Editing a minibinder against a PAAR motif protein

Target, a PAAR motif protein: MTQYPHDLYVVSNTEGGTDPETGFPIPSEPTEVFHCKCRERAAGPGNIIAKESGEVVNYSSKVVMPNGTAKIPANTKIIIKNGDEVILSGDVIRFSDAPQLHCRLWV

Starting binder and first template: FLEMIRRPVIRLREEVKALGIDSQPVRNLIIALDKLLGKTERAMERARRAGREDEAEVVSLLNDYNYLEAIYEYIEMQNQ

Modelled complex:
């Protein structure tokens, strides 16, 4: 079976501006930028995570990603898809990498 | 929060055993989980006597749990 079957996208609102002909705002639309392959792991024993601030919070899901995946900052909005199906969306609580281990994040 | 660490430690230990793998990394993980369980239970006794949990200790134990969980996930993924 595929170790990382899902696709993780970072959501960005970097488009928009003002229509130079009319002077009206051009609506900003969210863009999904592919970030990495991953596996969403809804099942697991743990339910809480410490933010980098030290605050302990509940999380809804844990996502595993290949070793070497570029860091995704806390509070970044992400979408995870299985093929065309969105299986998770939310804001990153914490991203963790470790030497010689896969990367993880919590939502 | 301490019980919310203790319960997952127990469950993770069960999941590690369920892998059915007899290797040095798995044996080391089980030992580490047993040590973490003891640390957590002693922290719970301290919190009971003090009437409150020590926030820094909770974060430390939780980070320890999350590290051991990552090792379990790594072993599980390599066993595919």
């Amino acid at each position: 079976m595929t170790q990382y079957p899902h696709d993780l996208y970072v959501v960005s609102n970097t488009e928009g501006g003002t229509d130079p002909e009319t002077g009206f705002p051009i609506p900003s639309e969210p863009t999904e930028v592919f970030h990495c392959k991953c596996r969403e792991r809804a099942a697991g024993p743990g339910n809480i995570i410490a933010k980098e601030s030290g605050e302990v919070v509940n999380y809804s899901s844990k996502v595993v990603m290949p070793n070497g995946t570029a860091k995704i900052p806390a509070n970044t909005k992400i979408i995870i898809k299985n093929g065309d199906e969105v299986i998770l969306s939310g804001d990153v609580i914490r991203f963790s990498d470790a030497p010689q281990l896969h990367c993880r994040l919590w939502v | 929060f301490l019980e919310m660490i203790r319960r997952p430690v127990i469950r993770l230990r069960e999941e590690v055993k369920a892998l059915g793998i007899d290797s040095q990394p798995v044996r080391n993980l089980i030992i580490a989980l047993d040590k973490l369980l003891g640390k957590t239970e002693r922290a719970m006794e301290r919190a009971r006597r003090a009437g409150r949990e020590d926030e820094a200790e909770v974060v430390s134990l939780l980070n320890d749990y999350n590290y051991l969980e990552a090792i379990y996930e790594y072993i599980e993924m390599q066993n595919q």

Every structure and binding outcome here came from prediction, not from measurement.

Variant 1. The predicted consequence of Leu12Gln, Leu62Pro, Tyr65Phe and Glu76Asp was much weaker binding. In the template, Leu62 of helix 3 rested against target Ile48, Ile49, Ala50 and Val56. Proline there probably reduced this packing and strained the helix, but the variant could not be placed reliably on the target, and any of the four edits may have contributed.

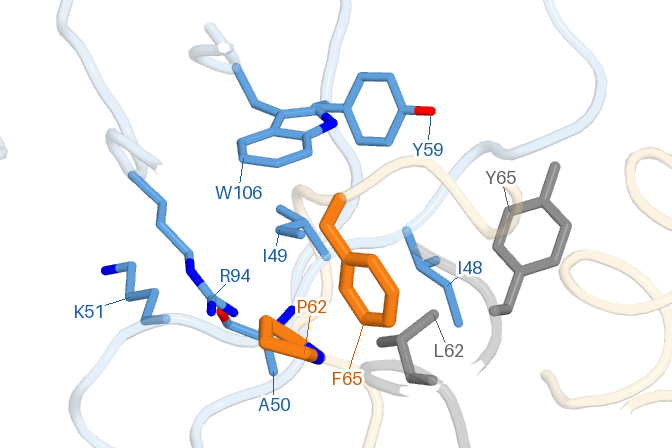
Leu62Pro and Tyr65Phe overlaid on the template's pose near target Ile48, Ile49 and Ala50, with old side chains gray, new ones orange and target residues blue. Dashes in these pictures mark polar contacts in a single prediction; a bond that most other predictions lack is treated as absent in the text.

Variant 2. Phe1Trp, Ile5Val, Pro8Leu and Arg11Phe yielded a binder expected to grip the target less firmly than the template. Binder Phe1 had touched target Val56, while Pro8 and Arg11 in helix 1 had met the target loop at Pro45. Bulkier hydrophobic groups may have fitted these surfaces poorly, although no dependable pose emerged to show it.

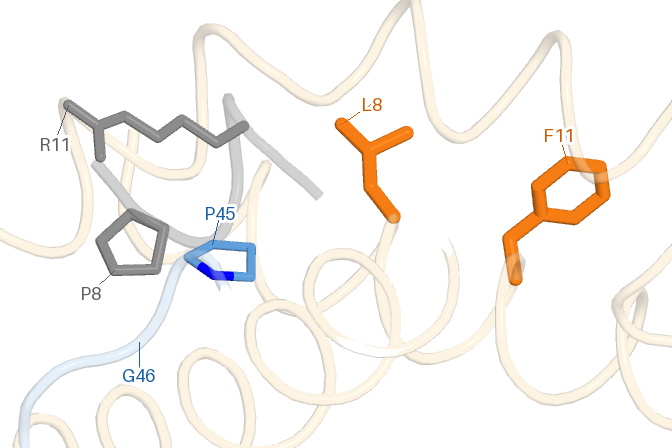
Pro8Leu and Arg11Phe overlaid on the template's pose beside target Pro45 and Gly46.

Variant 3. What Phe1Trp, Leu62Glu, Tyr65Ala and Glu69Gln did to predicted binding was reduce it sharply. The edits put a charge where leucine had covered a hydrophobic patch, and removed the charge that had paired binder Glu69 with target Lys62 and Arg104. Either could have been costly, but the new contacts remained uncertain.

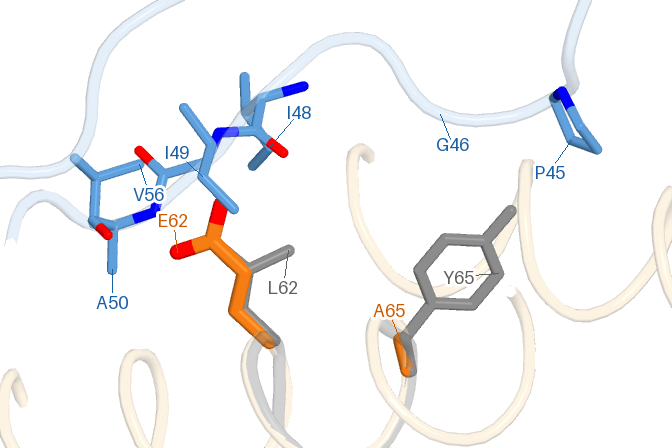
Leu62Glu and Tyr65Ala overlaid on the template's pose near target Gly46, Ile48 and Val56.

Variant 4. Leu62Ala with Glu73Asp resulted in weaker predicted binding. In helix 3, Glu73 had formed salt bridges with target Lys62 and Arg104 and a hydrogen bond with target His102. Both edits shortened a side chain while keeping its character, which suggested that reach mattered, though the variant had no reliable pose.

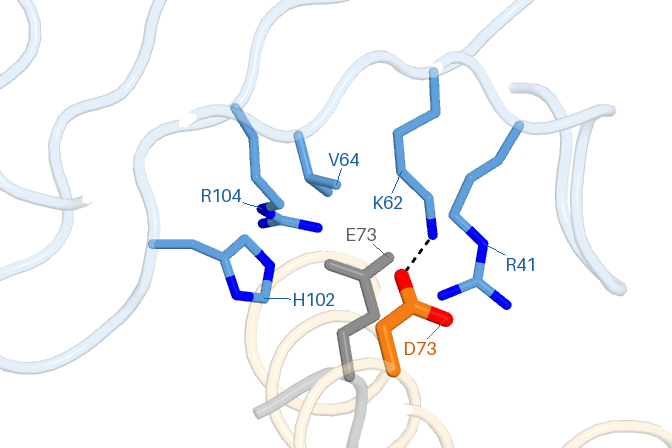
Glu73Asp with target Arg41, Lys62, His102 and Arg104.

Variant 5. Leu62Ala, Tyr65Leu, Glu73Asp and Met77Leu gave a binder predicted to hold the target far less firmly than the template. This repeated the previous pair and also altered binder Tyr65, which had touched target Gly46, and Met77, which had touched target Gln3 and His102. The added edits seemed to deepen the loss, but no trustworthy structure showed how.

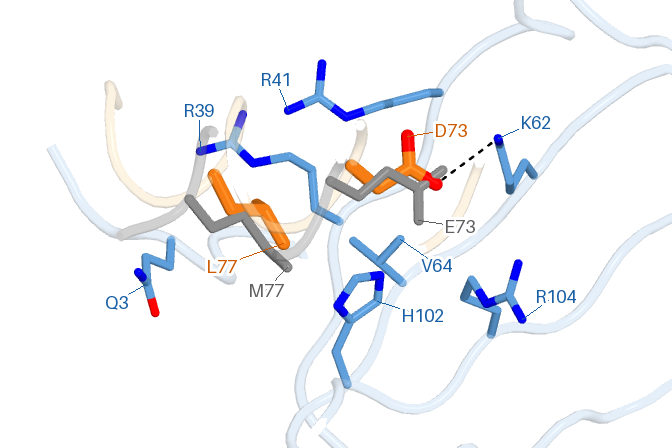
Glu73Asp and Met77Leu with target Gln3, Lys62, His102 and Arg104.

Variant 6. What Phe1Met did to predicted binding was improve it, and this variant became the template. In the binder's N-terminal loop, both the old and the new side chain lay against target Val56, so the contacts alone did not explain the gain. Flexible methionine may have settled onto this hydrophobic surface more easily than a rigid ring.

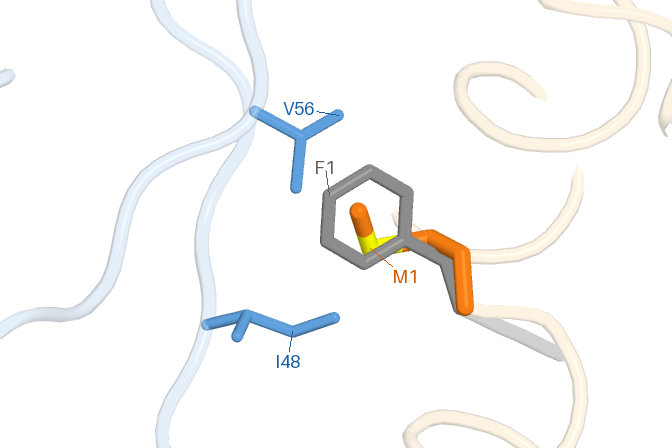
Phe1Met beside target Ile48 and Val56.

Variant 7. The computed consequence of Leu12Glu, Glu15Gln, Tyr65Leu and Glu73Arg was greatly weakened binding. Binder Leu12 and Glu15 had leaned on target Pro45, and Tyr65 had hydrogen-bonded to the backbone of target Gly46. The new pose was uncertain, but one plausible cause was the charge reversal at binder position 73, facing the positive Lys62 and Arg104 of the target.

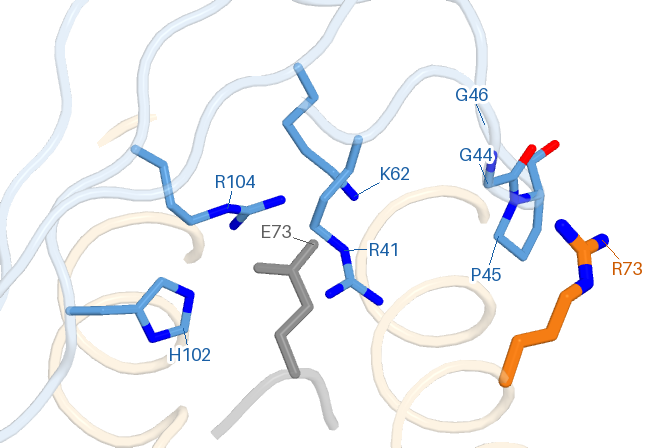
Glu73Arg overlaid on the template's pose near target Arg41, Lys62, His102 and Arg104.

Variant 8. Pro8Asn and Asn66Glu yielded a binder predicted to grip the target far more firmly, and both edits entered the template. In helix 1, Asn8 gave up proline's contact with target Pro45 but made a hydrogen bond to the backbone of target Gly46. In helix 3, Glu66 kept the backbone hydrogen bond to target Arg104, added a salt bridge to it, and lay against target Ile49. Binder Met4 also reached target Gly46, while binder Leu12 and Tyr65 lost their contacts with that loop. An amide suits exposed backbone and a carboxylate suits arginine, so either edit, or both, could have supplied the gain.

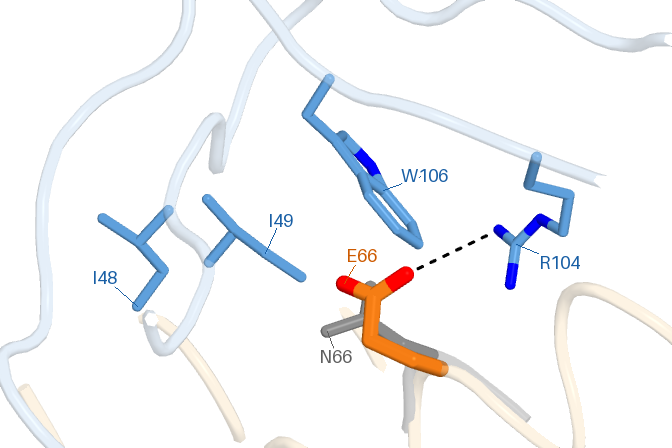
Asn66Glu with target Ile48, Ile49, Arg104 and Trp106.

Variant 9. What Gly38Ala, Tyr65Leu, Tyr74Arg and Glu76Tyr did to modelled binding was improve it, and all four were carried into the template. In helix 3, Arg74 kept tyrosine's contact with target Leu101 and added a hydrogen bond to the backbone of target Gln100, as a long side chain with a polar tip can. Binder Ala38, Leu65 and Tyr76 made no lasting contact, so the salt bridge from Glu76 to target Arg41 was gone. Binder Glu66 gained a salt bridge to target Arg94 and contact with Trp106 but lost its backbone hydrogen bond, and binder Leu62 left target Ile49 and Ala50. Alanine may also have steadied helix 2, and no single edit could be credited.

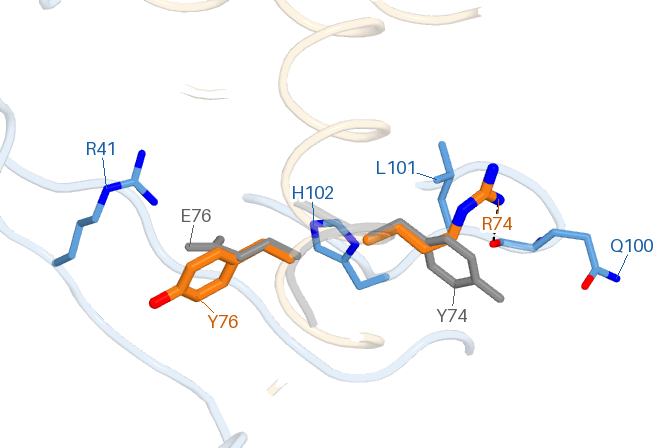
Tyr74Arg and Glu76Tyr with target Arg41, Gln100, Leu101 and His102.

Variant 10. The consequence of Met77Leu was a large drop in predicted binding. Near the end of helix 3, methionine had nestled against target Gln3 and His102. Leucine still touched Gln3, gained a backbone hydrogen bond to it and reached target Tyr4, but lost His102. The longer, unbranched methionine apparently offered a fit that the new contacts could not replace.

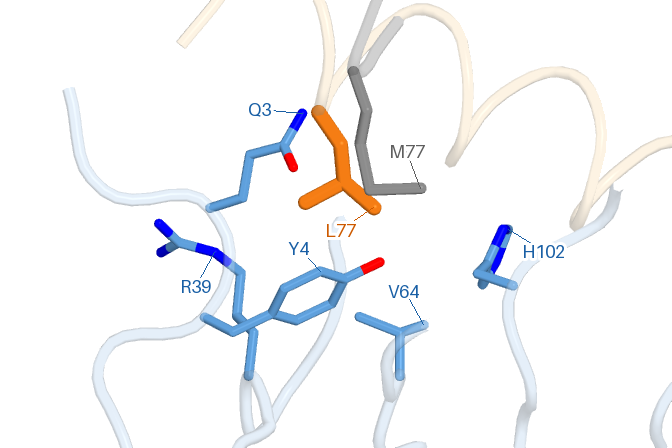
Met77Leu with target Gln3, Tyr4 and His102.

Variant 11. Arg11Leu, Glu66Lys, Glu69Val and Glu73Pro produced a binder expected to grip much less firmly than the template. By now, binder Glu66 paired with target Arg94 and Arg104, Glu69 with target Lys62, and Glu73 with target Arg41 and Lys62. No credible pose was found. Removing all three acids, adding a lysine and putting proline in helix 3 probably harmed both charge pairing and shape.

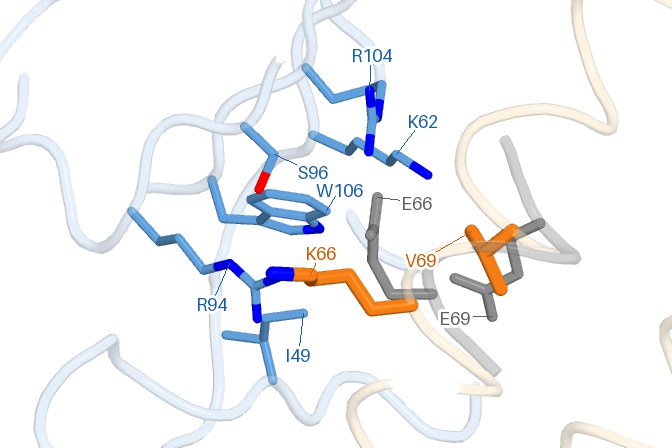
Glu66Lys and Glu69Val overlaid on the template's pose near target Lys62, Arg94, Arg104 and Trp106.

Variant 12. What Ile5Phe and Glu73Gln did to predicted binding was lower it greatly. Binder Ile5 had only grazed target Ile48, and Phe5 found no stable partner. Gln73 still touched target His102 but lost the hydrogen bond to it and both salt bridges, while binder Glu66 lost its bridge to target Arg94. Since glutamine is about the size of glutamate, the missing charge was a likely cause, though Phe5 may have shared the blame.

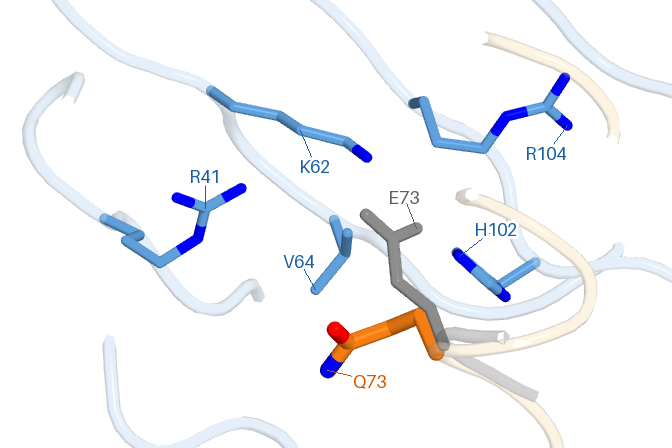
Glu73Gln with target Arg41, Lys62 and His102.

Variant 13. Ile5Met, Arg11Ile, Asn63Asp and Tyr67Phe led to much weaker computed binding. In the template, Arg11 had lain on target Pro45, Asn63 had hydrogen-bonded to target Arg94, and Tyr67 had touched target Leu101. Aspartate near an arginine might have seemed favorable, but the variant could not be positioned with confidence, and the loss went unexplained.

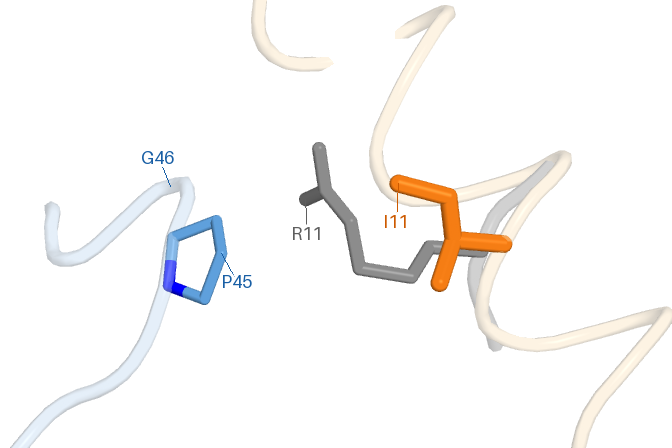
Arg11Ile overlaid on the template's pose beside target Pro45 and Gly46.

Variant 14. Glu73Lys yielded a binder predicted to hold the target far less firmly than the template. This lone edit isolated the glutamate that had engaged target Arg41, Lys62 and His102. The new pose was unresolved, but lysine presumably turned attraction into repulsion, in line with the losses in every other variant that replaced Glu73.

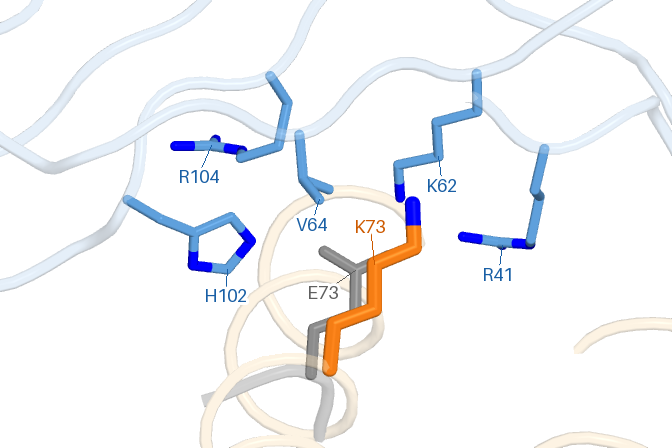
Glu73Lys overlaid on the template's pose near target Arg41, Lys62 and His102.

Variant 15. What Met1Val and Arg11Tyr did to modelled binding was reduce it. Where binder Met1 had rested on target Val56, the shorter valine only brushed it and target Ile48. Binder Tyr11 did not maintain arginine's contact with target Pro45. Either loss of packing could have accounted for the decline.

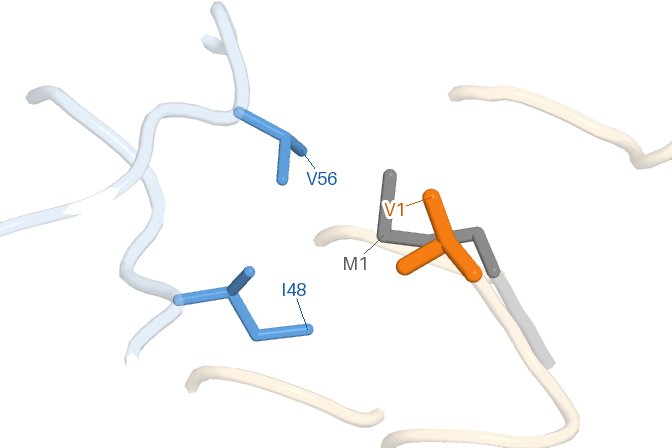
Met1Val beside target Ile48 and Val56.

Variant 16. The predicted consequence of Ile5His was weakened binding. In helix 1, isoleucine had made only glancing contact with target Ile48, and histidine made none that persisted. So small a difference explained little, although a hydrophobic side chain here may have supported the binder's own packing.

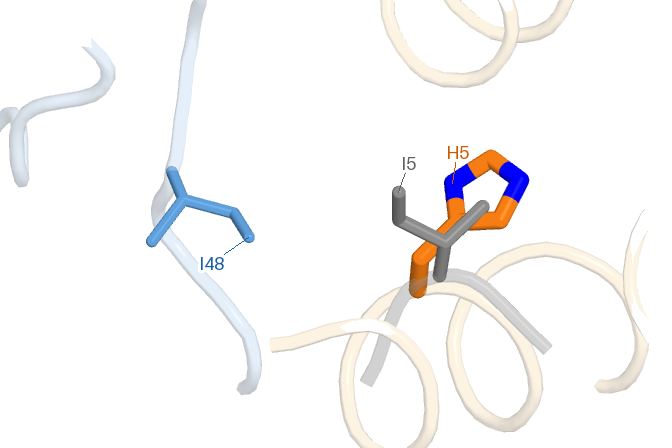
Ile5His beside target Ile48.

The best design overall was variant 9, with a confidently modelled interface and much stronger predicted binding than the start. It carried Phe1Met, Pro8Asn, Gly38Ala, Tyr65Leu, Asn66Glu, Tyr74Arg and Glu76Tyr.

Final binder: MLEMIRRNVIRLREEVKALGIDSQPVRNLIIALDKLLAKTERAMERARRAGREDEAEVVSLLNDLEYLEAIYERIYMQNQ

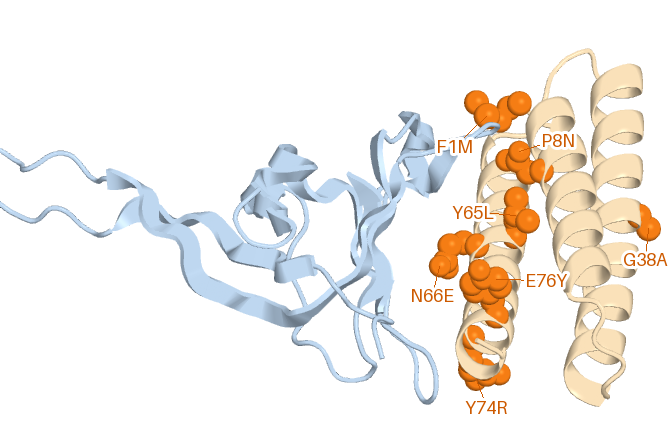
The whole final complex, with the target pale blue, the binder pale orange and side chains that differ from the start as orange spheres.

For this target, the predictions favored a row of glutamates on helix 3 facing a basic surface: binder Glu66 against target Arg94 and Arg104, Glu69 against target Lys62, and Glu73 against target Arg41, Lys62 and His102. They also favored hydrophobic cover around target Ile48, Ala50 and Val56, supplied by binder Met1, Met4, Val59 and Leu62. Single edits supported methionine at binder positions 1 and 77, and isoleucine over histidine at position 5. Binder Asn8 and Arg74, which hydrogen-bonded to the backbone of target loops, belonged to improved variants but were never tested alone.

The clearest things to avoid, by these predictions, were a positive charge at binder position 73 and leucine at 77. Shortening or neutralizing Glu73, putting a small, charged or helix-breaking residue at binder position 62, and replacing binder Arg11 also accompanied weaker predicted binding, though always alongside other edits.